Engineer: Let's begin with the unedited design. The target is the General stress protein 17M-like domain-containing protein from Chloroflexota; the binder is a nanobody, numbered sequentially along its chain.
Target sequence: MAKTVVRLFKDSQQAEKAVADLKAAGYTAEDIGILTASISAAKRLAGDTTIAKDLSLPEAGPVCAIGPVAAVLNEVLTSKGDGEAALAATLNIPEETVKYYEFGVAMGGVLISVHTDEGRSSKAQEILRFAGAETIEKGARWSKSPGFASASRMTQTNPIDAPMSGDFRRY
Starting binder sequence: QVQLQESGGGLVQAGGSLRLSCAVSGIIFSDYNMYWYRQAPGKQRELVAIIPTEGPPFYADSAKGRFTISRDNTKNTVYLQMDNLKPEDTAVYYCNARRRYTQYWGQGTQVTVSS

Structure prediction before any mutation:
């Protein structure tokens, strides 16, 4: 039975350790989804895997995606579909939870998903927890956590230009 | 027509406090997530804080523990309380409202923190 484990990292270095530990435990690049607003973090996390760029989500704004998450977002957003709903379905989590993860990503966090099976899901959870993953249960703990990465290097499609030029191609 | 009007900026000495306001009209304010951004001279605009329609706020590391975002849906206003200000907080501060793929920006308010 397919199983997806999803965790948010507020520190990109912890996310890098998590990905390394997952690969050492036998998870492949095809098993690991990554979502971040930072192109520099995405480059460090991707290894040889292709980074999907020029993506945007409602709450997170511009994002980079890697692995299974990239595949879903490329397909849905190219057809002008609902990226938030697609993430919720792909990650097997409520849309409300996706919104909280998007806020974390907007602030420079890294969302990691492990797409696996029921027999291997506990190992993935253990690896992510040991690397320092946060549990978001209403968002409150995020505001008090140390080590949050800056979002200043996000792919910037709208924040600077929105009053004048907005990106109308998506509407 | 939609308007976002920031106010409360100004000149303040390091260690001081300011409270920014952003009054919003022309939208159903309670439907929008509210964001504060800032842009220092020669720098890219950066996200400082988010207050969603529901749930707790989010802060950048540079703001954590010093800034507090809040909203009052009866006044259609979002606030940024900035305490223990530092010279590196000097920037134009912008409010931003987002609902799905729709967003609006304010014109900005200048905050200058002298040493």
């Amino acid at each position: 039975m397919a199983k997806t484990v999803v965790r948010l990292f507020k520190d990109s270095q912890q996310a890098e350790k998590a990905v390394a530990d997952l690969k050492a435990a036998g998870y492949t690049a095809e098993d690991i989804g990554i979502l971040t607003a930072s192109i520099s973090a995405a480059k460090r996390l991707a290894g040889d895997t292709t980074i999907a760029k020029d993506l945007s989500l409602p709450e997170a704004g511009p994002v980079c995606a890697i692995g299974p998450v990239a595949a879903v977002l490329n397909e849905v957003l190219t057809s002008k579909g609902d990226g938030e709903a697609a993430l919720a379905a792909t990650l097997n989590i409520p849309e409300e939870t996706v919104k909280y993860y998007e806020f974390g990503v907007a602030m420079g966090g890294v969302l990691i998903s492990v797409h696996t099976d029921e027999g291997r899901s506990s190992k993935a959870q253990e690896i992510l927890r040991f690397a320092g993953a946060e549990t978001i249960e209403k968002g409150a703990r995020w505001s008090k956590s140390p080590g949050f990465a800056s979002a200043s290097r996000m792919t910037q499609t709208n924040p600077i230009d929105a009053p004048m030029s907005g990106d109308f191609r998506r509407y | 027509q939609v308007q976002l009007q920031e106010s409360g900026g100004g000149l303040v000495q390091a260690g001081g406090s300011l409270r920014l306001s952003c009054a919003v009209s022309g939208i159903i304010f309670s439907d929008y997530n509210m964001y504060w951004y800032r842009q220092a001279p020669g720098k890219q605009r950066e996200l400082v804080a988010i207050i969603p329609t529901e749930g707790p706020p989010f802060y950048a590391d540079s703001a954590k523990g010093r800034f507090t975002i809040s909203r009052d849906n009866t006044k259609n206003t979002v606030y940024l309380q900035m305490d223990n200000l530092k010279p590196e907080d000097t920037a134009v501060y912008y409010c931003n409202a987002r609902r799905r793929y729709t967003q609006y920006w304010g014109q900005g308010t200048q905050v200058t923190v002298s040493s």
How does it sit?

Analyst: In the model, CDR2 lies over a target helix. The binder's Phe58 touches the target's Tyr100, Phe103, Met107 and Trp142, while Ile50, Pro52 and CDR1's Asn33 also meet Phe103. Tyr35 in CDR1 hydrogen-bonds to the backbone of the target's Glu59. In CDR3, Arg100 forms a salt bridge with Asp82 and Glu84, and Tyr101 rests on Leu57 and Pro58. One awkward spot is the binder's Glu54, near the target's Glu96, which has the same charge. These structures, and the effects of every edit, are calculated from models of the interface, not measured; whether any design really binds is unknown.

Engineer: First, N33H. The binder's Asn33, in CDR1, touches the target's Phe103. Would you keep this variant or drop it?

Analyst: Either way; predicted binding doesn't shift, so the starting design stays the running best. His33 keeps Phe103 and adds a hydrogen bond to Glu59, but the pose moves, Glu54 leaves Glu96 and Pro56 loses Lys138. Perhaps the gains and losses offset each other.

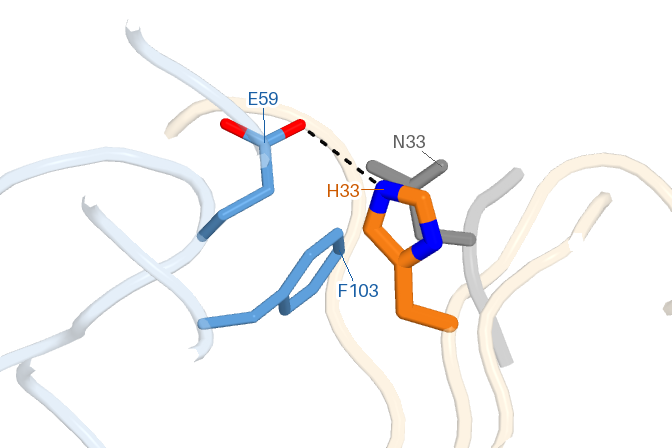
Close-up of N33H near the target's Glu59 and Phe103, with the old side chain gray, the new one orange and the target's residues blue. Only one of the repeated predictions is pictured each time, with dashes for its possible hydrogen bonds; the text counts only contacts that most of the models share.

Engineer: Next, F58Y in CDR2. Phe58 lies among Tyr100, Phe103, Met107 and Trp142 of the target. Claim: the variant and the running best bind about equally. True or false?

Analyst: False; the variant is predicted to bind worse, so Phe58 stays. The model offers no dependable placement for it, so there are no new contacts to read. The added hydroxyl probably suits these largely nonpolar surroundings poorly.

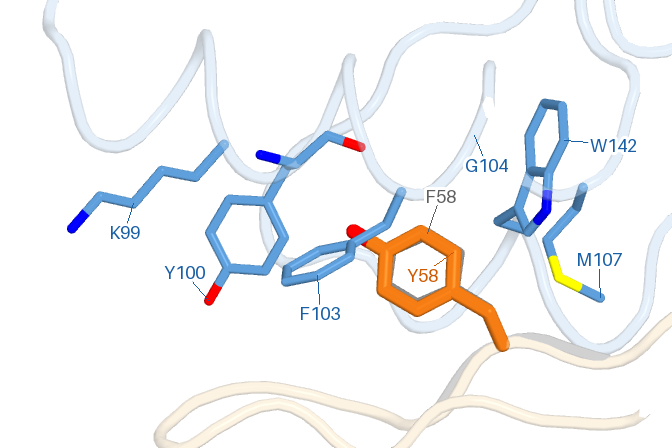
Close-up of F58Y, the variant laid onto the earlier design's pose, with target residues including Tyr100, Phe103, Met107 and Trp142.

Engineer: One position along is Y59N. Tyr59, at the end of CDR2, touches the target's Ser143. Is the replacement expected to be affinity-enhancing or affinity-reducing?

Analyst: Expected to be enhancing, so Y59N is carried forward as the running best. Asn59 itself makes only slight contact with Met107, and the whole pose shifts. The contacts don't explain the gain; a smaller side chain may simply let the binder settle differently.

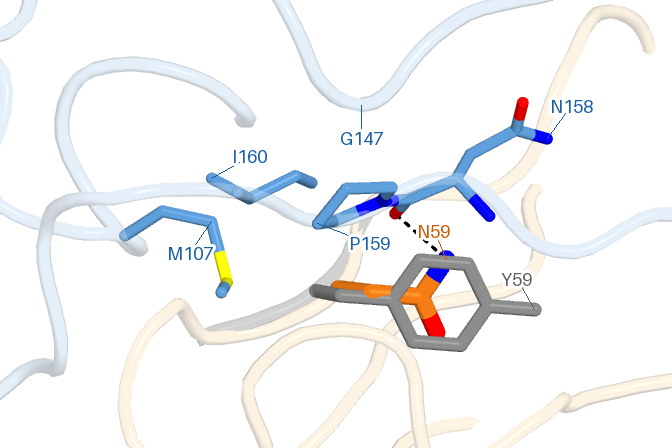
Close-up of Y59N, the old binder laid onto the new pose, with target residues including Met107, Gly147 and Asn158.

Engineer: Now R100I in CDR3. Arg100 makes the salt bridge with the target's Asp82 and Glu84. Weaker or stronger: the binder with this replacement?

Analyst: Much weaker, by prediction, and Arg100 is retained. The variant has no reliable modelled pose. Isoleucine carries no charge, so it cannot replace the salt bridge to those two acids, which likely accounts for much of the loss.

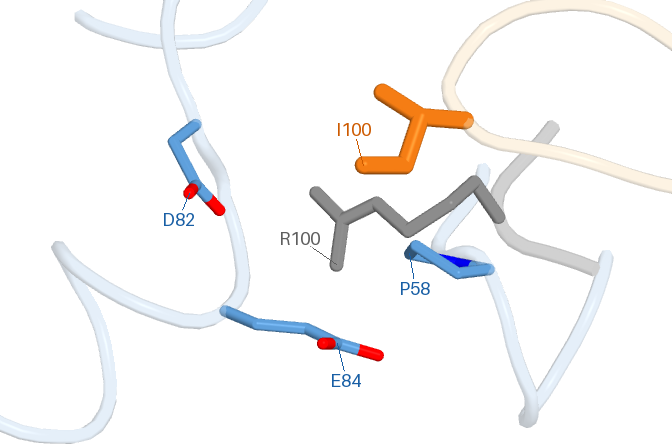
Close-up of R100I with the target's Pro58, Asp82 and Glu84.

Engineer: Back to CDR1 for Y35G. Tyr35's side chain hydrogen-bonds to the backbone of the target's Glu59. Had the designers chosen Y35G, would the binder have held on more firmly?

Analyst: No, far less firmly, the predictions say; Tyr35 stays. Again the variant can't be placed with confidence. Glycine has no side chain to make that hydrogen bond, the likeliest reason for the drop.

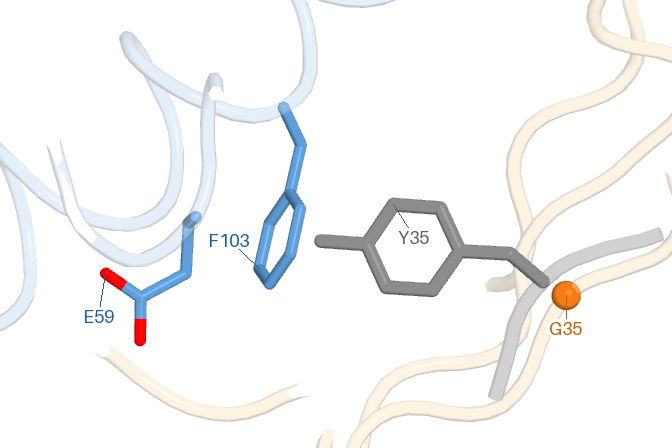
Close-up of Y35G, the variant laid onto the earlier design's pose, with the target's Glu59 and Phe103.

Engineer: Then F58M. In the running best, Phe58 touches the target's Tyr100, Phe103, Met107 and Phe148. Would you keep this variant or drop it?

Analyst: Drop it; binding is predicted to suffer. No trustworthy pose emerges. Methionine is nonpolar too, but it lacks an aromatic ring, which may be what this cluster of mostly aromatic residues favors.

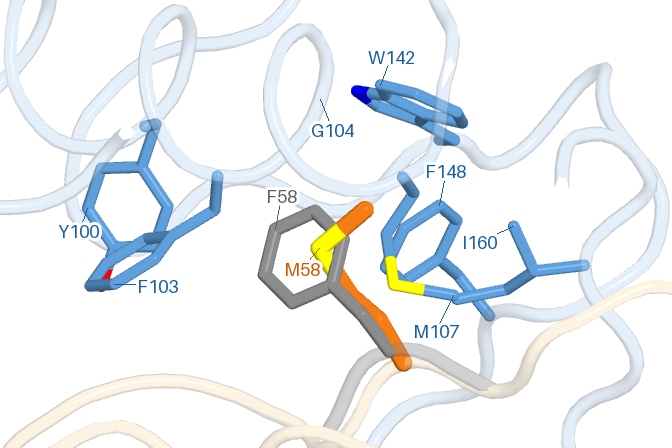
Close-up of F58M, the variant laid onto the earlier design's pose, with target residues including Tyr100, Phe103, Met107 and Phe148.

Engineer: In CDR3 there's Y101P. Tyr101 rests against the target's Leu57 and Pro58. Claim: this variant and the running best bind about equally. True or false?

Analyst: False; the variant is predicted to bind much worse, so Tyr101 remains. Its placement is too uncertain to list contacts. Proline gives up the broad aromatic ring and stiffens the loop, and either could plausibly hurt.

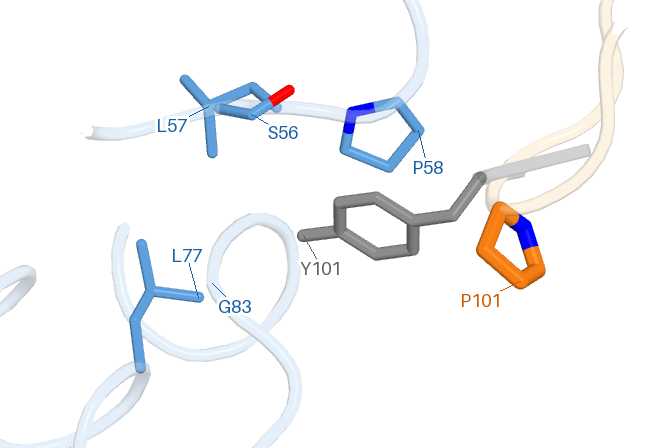
Close-up of Y101P, the variant laid onto the earlier design's pose, with target residues including Leu57 and Pro58.

Engineer: What about I50P? Ile50, at the start of CDR2, sits against the target's Phe103 and Met107. Is it expected to be affinity-enhancing or affinity-reducing?

Analyst: Expected to be reducing, and Ile50 is kept. The model doesn't settle on a pose. Proline is still nonpolar, so the likelier trouble is its rigid ring constraining the backbone.

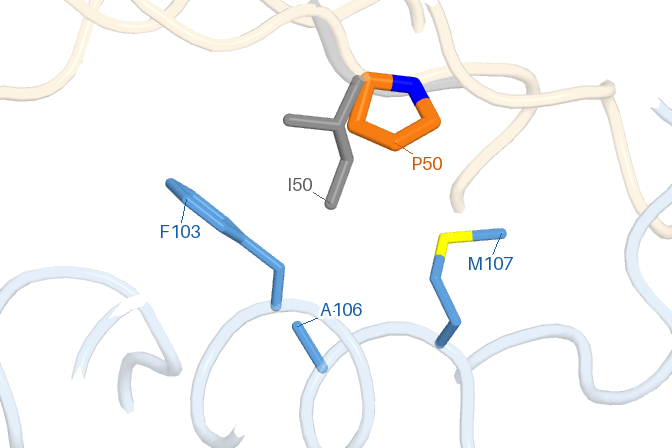
Close-up of I50P, the variant laid onto the earlier design's pose, with the target's Phe103, Ala106 and Met107.

Engineer: Position 58 again, with F58H. Phe58 still touches the target's Tyr100, Phe103, Met107 and Phe148. Weaker or stronger?

Analyst: Much weaker, as modelled, and Phe58 holds its place. The variant has no dependable pose. Histidine is aromatic but more polar than phenylalanine, so a ring alone doesn't seem to be enough here.

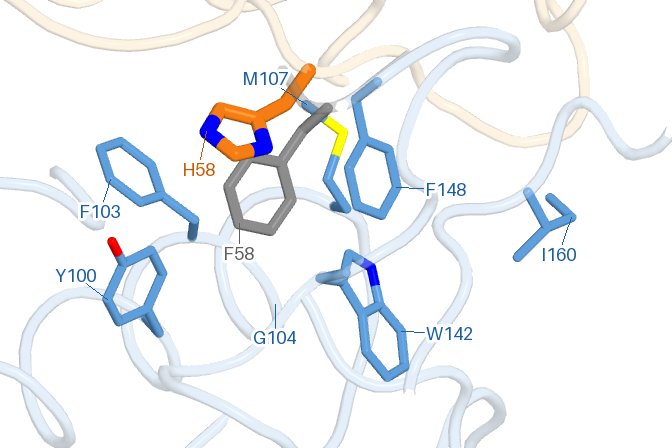
Close-up of F58H with target residues including Tyr100, Phe103, Met107 and Phe148.

Engineer: Now P56G, in the middle of CDR2. Pro56 touches the target's Phe148. Had the designers chosen P56G, would the binder have held on more firmly?

Analyst: Yes, far more firmly, by prediction, so P56G joins Y59N in the running best. The pose shifts, and Gly56's backbone now hydrogen-bonds with Ala140 and Arg141. Neighboring Pro57 gains contact with Arg141 and a backbone hydrogen bond with Trp142, while Phe58 reaches Gly104. Glycine's flexibility probably lets the loop follow the target's backbone more closely than proline could.

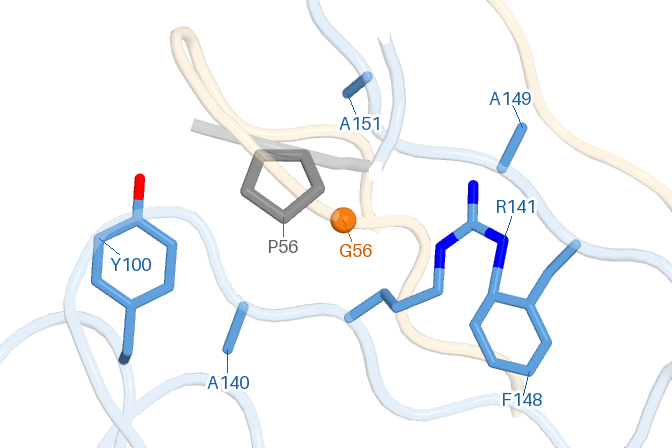
Close-up of P56G with target residues including Tyr100, Ala140, Arg141 and Phe148.

Engineer: In that new setting, N33Y. Asn33 touches the target's Phe103. Would you keep this variant or drop it?

Analyst: Drop it; binding is predicted to suffer badly. The model can't place it reliably. Tyrosine is much bulkier than asparagine, and there may not be room for it at this spot.

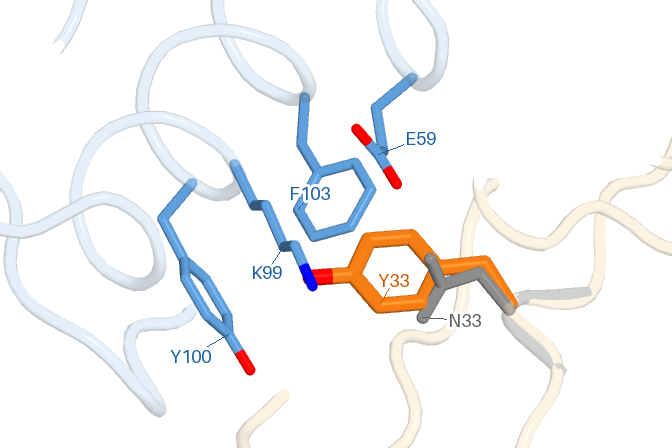
Close-up of N33Y, the variant laid onto the earlier design's pose, with target residues including Glu59, Tyr100 and Phe103.

Engineer: Then Y35F, a subtler test of Tyr35 and its hydrogen bond to the backbone of the target's Glu59. Claim: this variant and the running best bind about equally. True or false?

Analyst: False; the variant is predicted to bind worse, and Tyr35 stays. Phe35 only grazes Glu59 and Phe103. Tyr101 picks up a hydrogen bond to Asp82, but Phe58 loses Arg141. Phenylalanine keeps the ring and lacks only the hydroxyl, so the missing hydrogen bond is the probable cause.

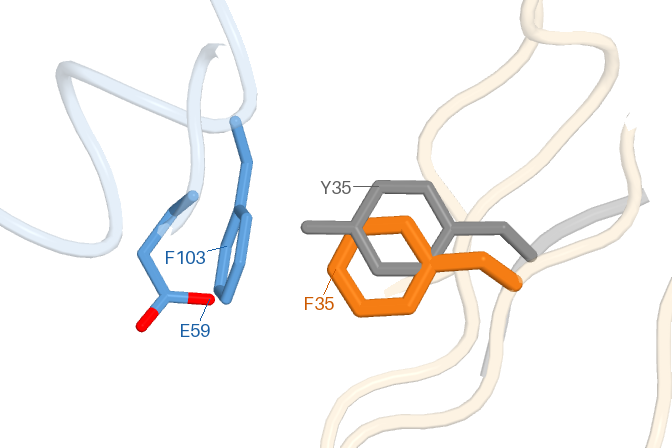
Close-up of Y35F with the target's Glu59 and Phe103.

Engineer: And P52Q in CDR2? Pro52 rests on the target's Tyr100 and Phe103. Affinity-enhancing or affinity-reducing?

Analyst: Expected to be strongly reducing, so Pro52 is retained. No confident placement comes out. Glutamine is polar and floppy where proline is compact and fairly nonpolar, likely a poor trade beside two aromatic residues.

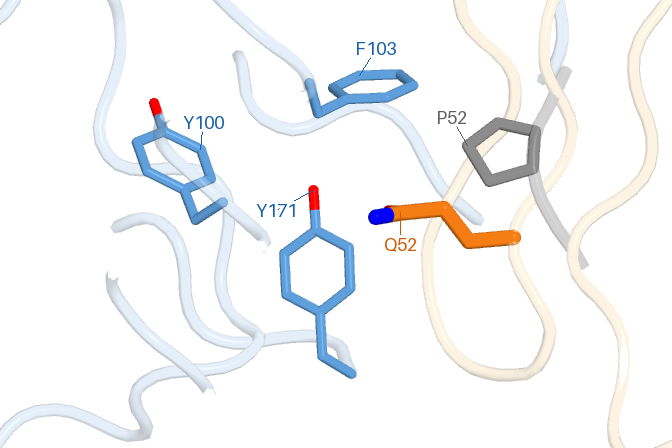
Close-up of P52Q with the target's Tyr100, Phe103 and Tyr171.

Engineer: Next to the new glycine, P57E. Pro57 touches the target's Arg141 and shares a backbone hydrogen bond with Trp142. Weaker or stronger?

Analyst: Stronger, by prediction, so P57E is carried forward with Y59N and P56G. Glu57 forms a salt bridge with Arg141 and has backbone hydrogen bonds with Ala140 and Trp142. Elsewhere, Glu54 touches Lys138 and Gly55's backbone hydrogen-bonds to Tyr100, while Gly56 loses its bond with Ala140 and Phe58 its contacts with Ala140 and Arg141. The new pairing of opposite charges is the likeliest benefit.

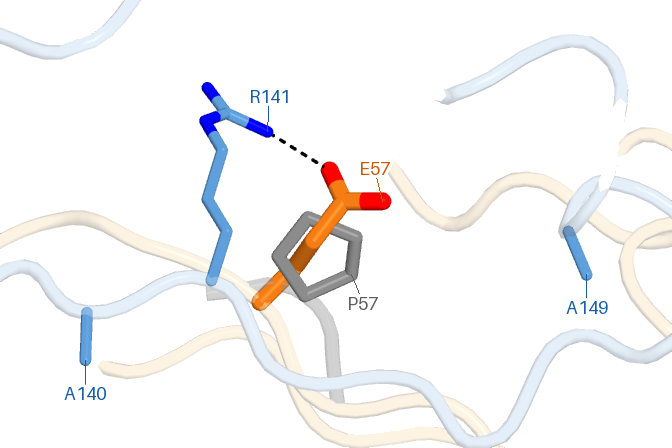
Close-up of P57E with the target's Ala140, Arg141 and Ala149.

Engineer: N33H returns, now on the improved loop. Asn33 still touches the target's Phe103. Had the designers chosen it here, would the binder have held on more firmly?

Analyst: No, about as firmly as before, by prediction; Asn33 stays. His33 touches both Glu59 and Phe103, but Glu54 loses its backbone hydrogen bond to Tyr100. As before, a small gain and a small loss may cancel.

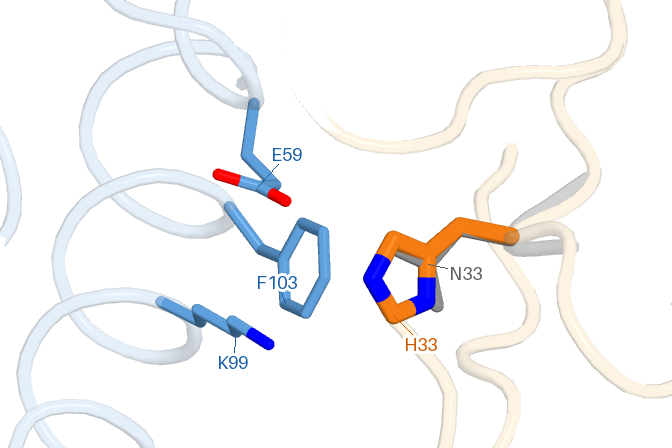
Close-up of N33H with the target's Glu59, Lys99 and Phe103.

Engineer: Y35P, then. Tyr35 hydrogen-bonds to the backbone of the target's Glu59 and lies against Phe103. Keep this variant or drop it?

Analyst: Drop it; binding is predicted to suffer badly. Pro35 makes no lasting contact with the target, the pose shifts, and CDR3's Arg98 loses its own hydrogen bond to Glu59's backbone. Proline has neither the hydroxyl nor the aromatic ring, which fits the loss.

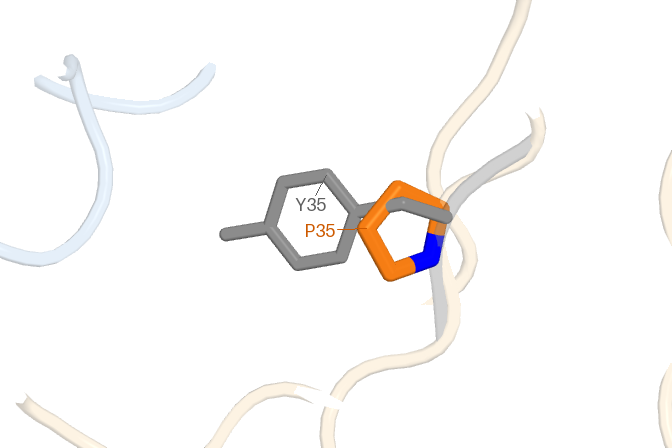
Close-up of Y35P, the old binder laid onto the new pose, with no target residue close enough to be drawn.

Engineer: Consider T53S in CDR2. Thr53 has no lasting contact with the target. Claim: this variant and the running best bind about equally. True or false?

Analyst: True, about equally, as far as the models can tell, and Thr53 stays. Ser53 doesn't hold on to the target either. The two side chains are small and both carry a hydroxyl, so little change is unsurprising.

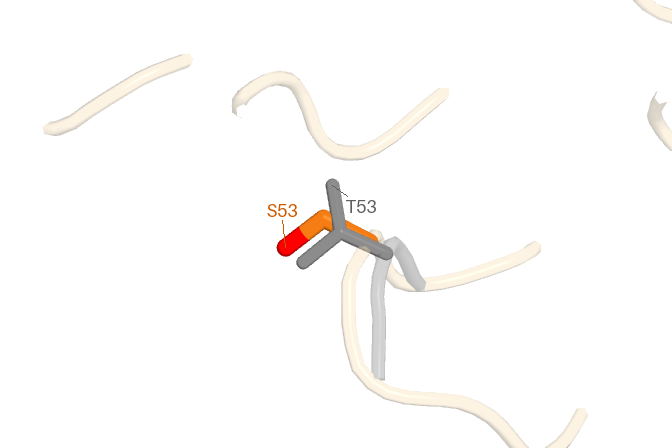
Close-up of T53S, with no target residue close enough to be drawn.

Engineer: And R98Y in CDR3? Arg98's side chain hydrogen-bonds to the backbone of the target's Glu59. Affinity-enhancing or affinity-reducing?

Analyst: Expected to be strongly reducing, so Arg98 is kept. Tyr98 does find contacts, resting on Pro58 and hydrogen-bonding to its backbone, but the pose shifts. Those contacts alone don't explain so large a loss; arginine's length and charge may matter.

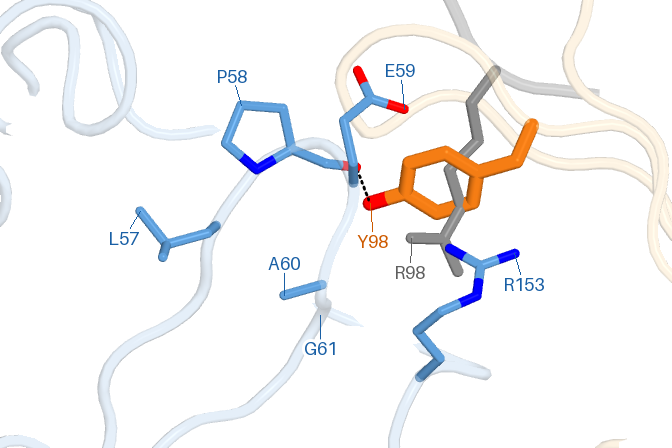
Close-up of R98Y with target residues including Pro58, Glu59 and Arg153.

Engineer: So which design comes out on top?

Analyst: The running best with Y59N + P56G + P57E, predicted to bind far better than the starting design.
Final binder sequence: QVQLQESGGGLVQAGGSLRLSCAVSGIIFSDYNMYWYRQAPGKQRELVAIIPTEGGEFNADSAKGRFTISRDNTKNTVYLQMDNLKPEDTAVYYCNARRRYTQYWGQGTQVTVSS

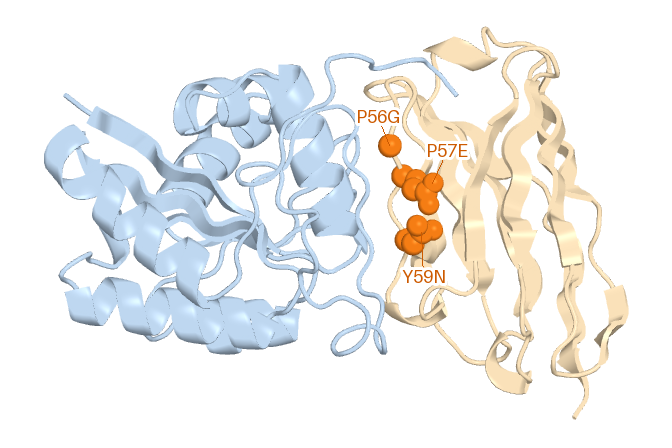
The whole final complex, target pale blue and binder pale orange, with the side chains that differ from the start as orange spheres.

Engineer: What does this target want from a binder?

Analyst: The predictions favor a nonpolar, aromatic center: phenylalanine at 58, over the target's Tyr100, Phe103 and Met107, since tyrosine, methionine and histidine all fare worse. Ile50 and Pro52 support it; avoid proline at 50 and glutamine at 52.

Around that center, polar groups need partners. Tyr35 should keep both ring and hydroxyl near Glu59, Arg98 should stay, and Arg100 should face the acidic Asp82. Tyr101 belongs against Pro58, and proline is a poor substitute.

Along the target's 140–142 stretch, a flexible glycine at 56 and an acidic glutamate at 57, facing Arg141, are favored over prolines. Asparagine at 59 is favored over tyrosine, for reasons the contacts leave open. At 33, asparagine or histidine will do, but bulky tyrosine is best avoided; at 53, threonine and serine look interchangeable.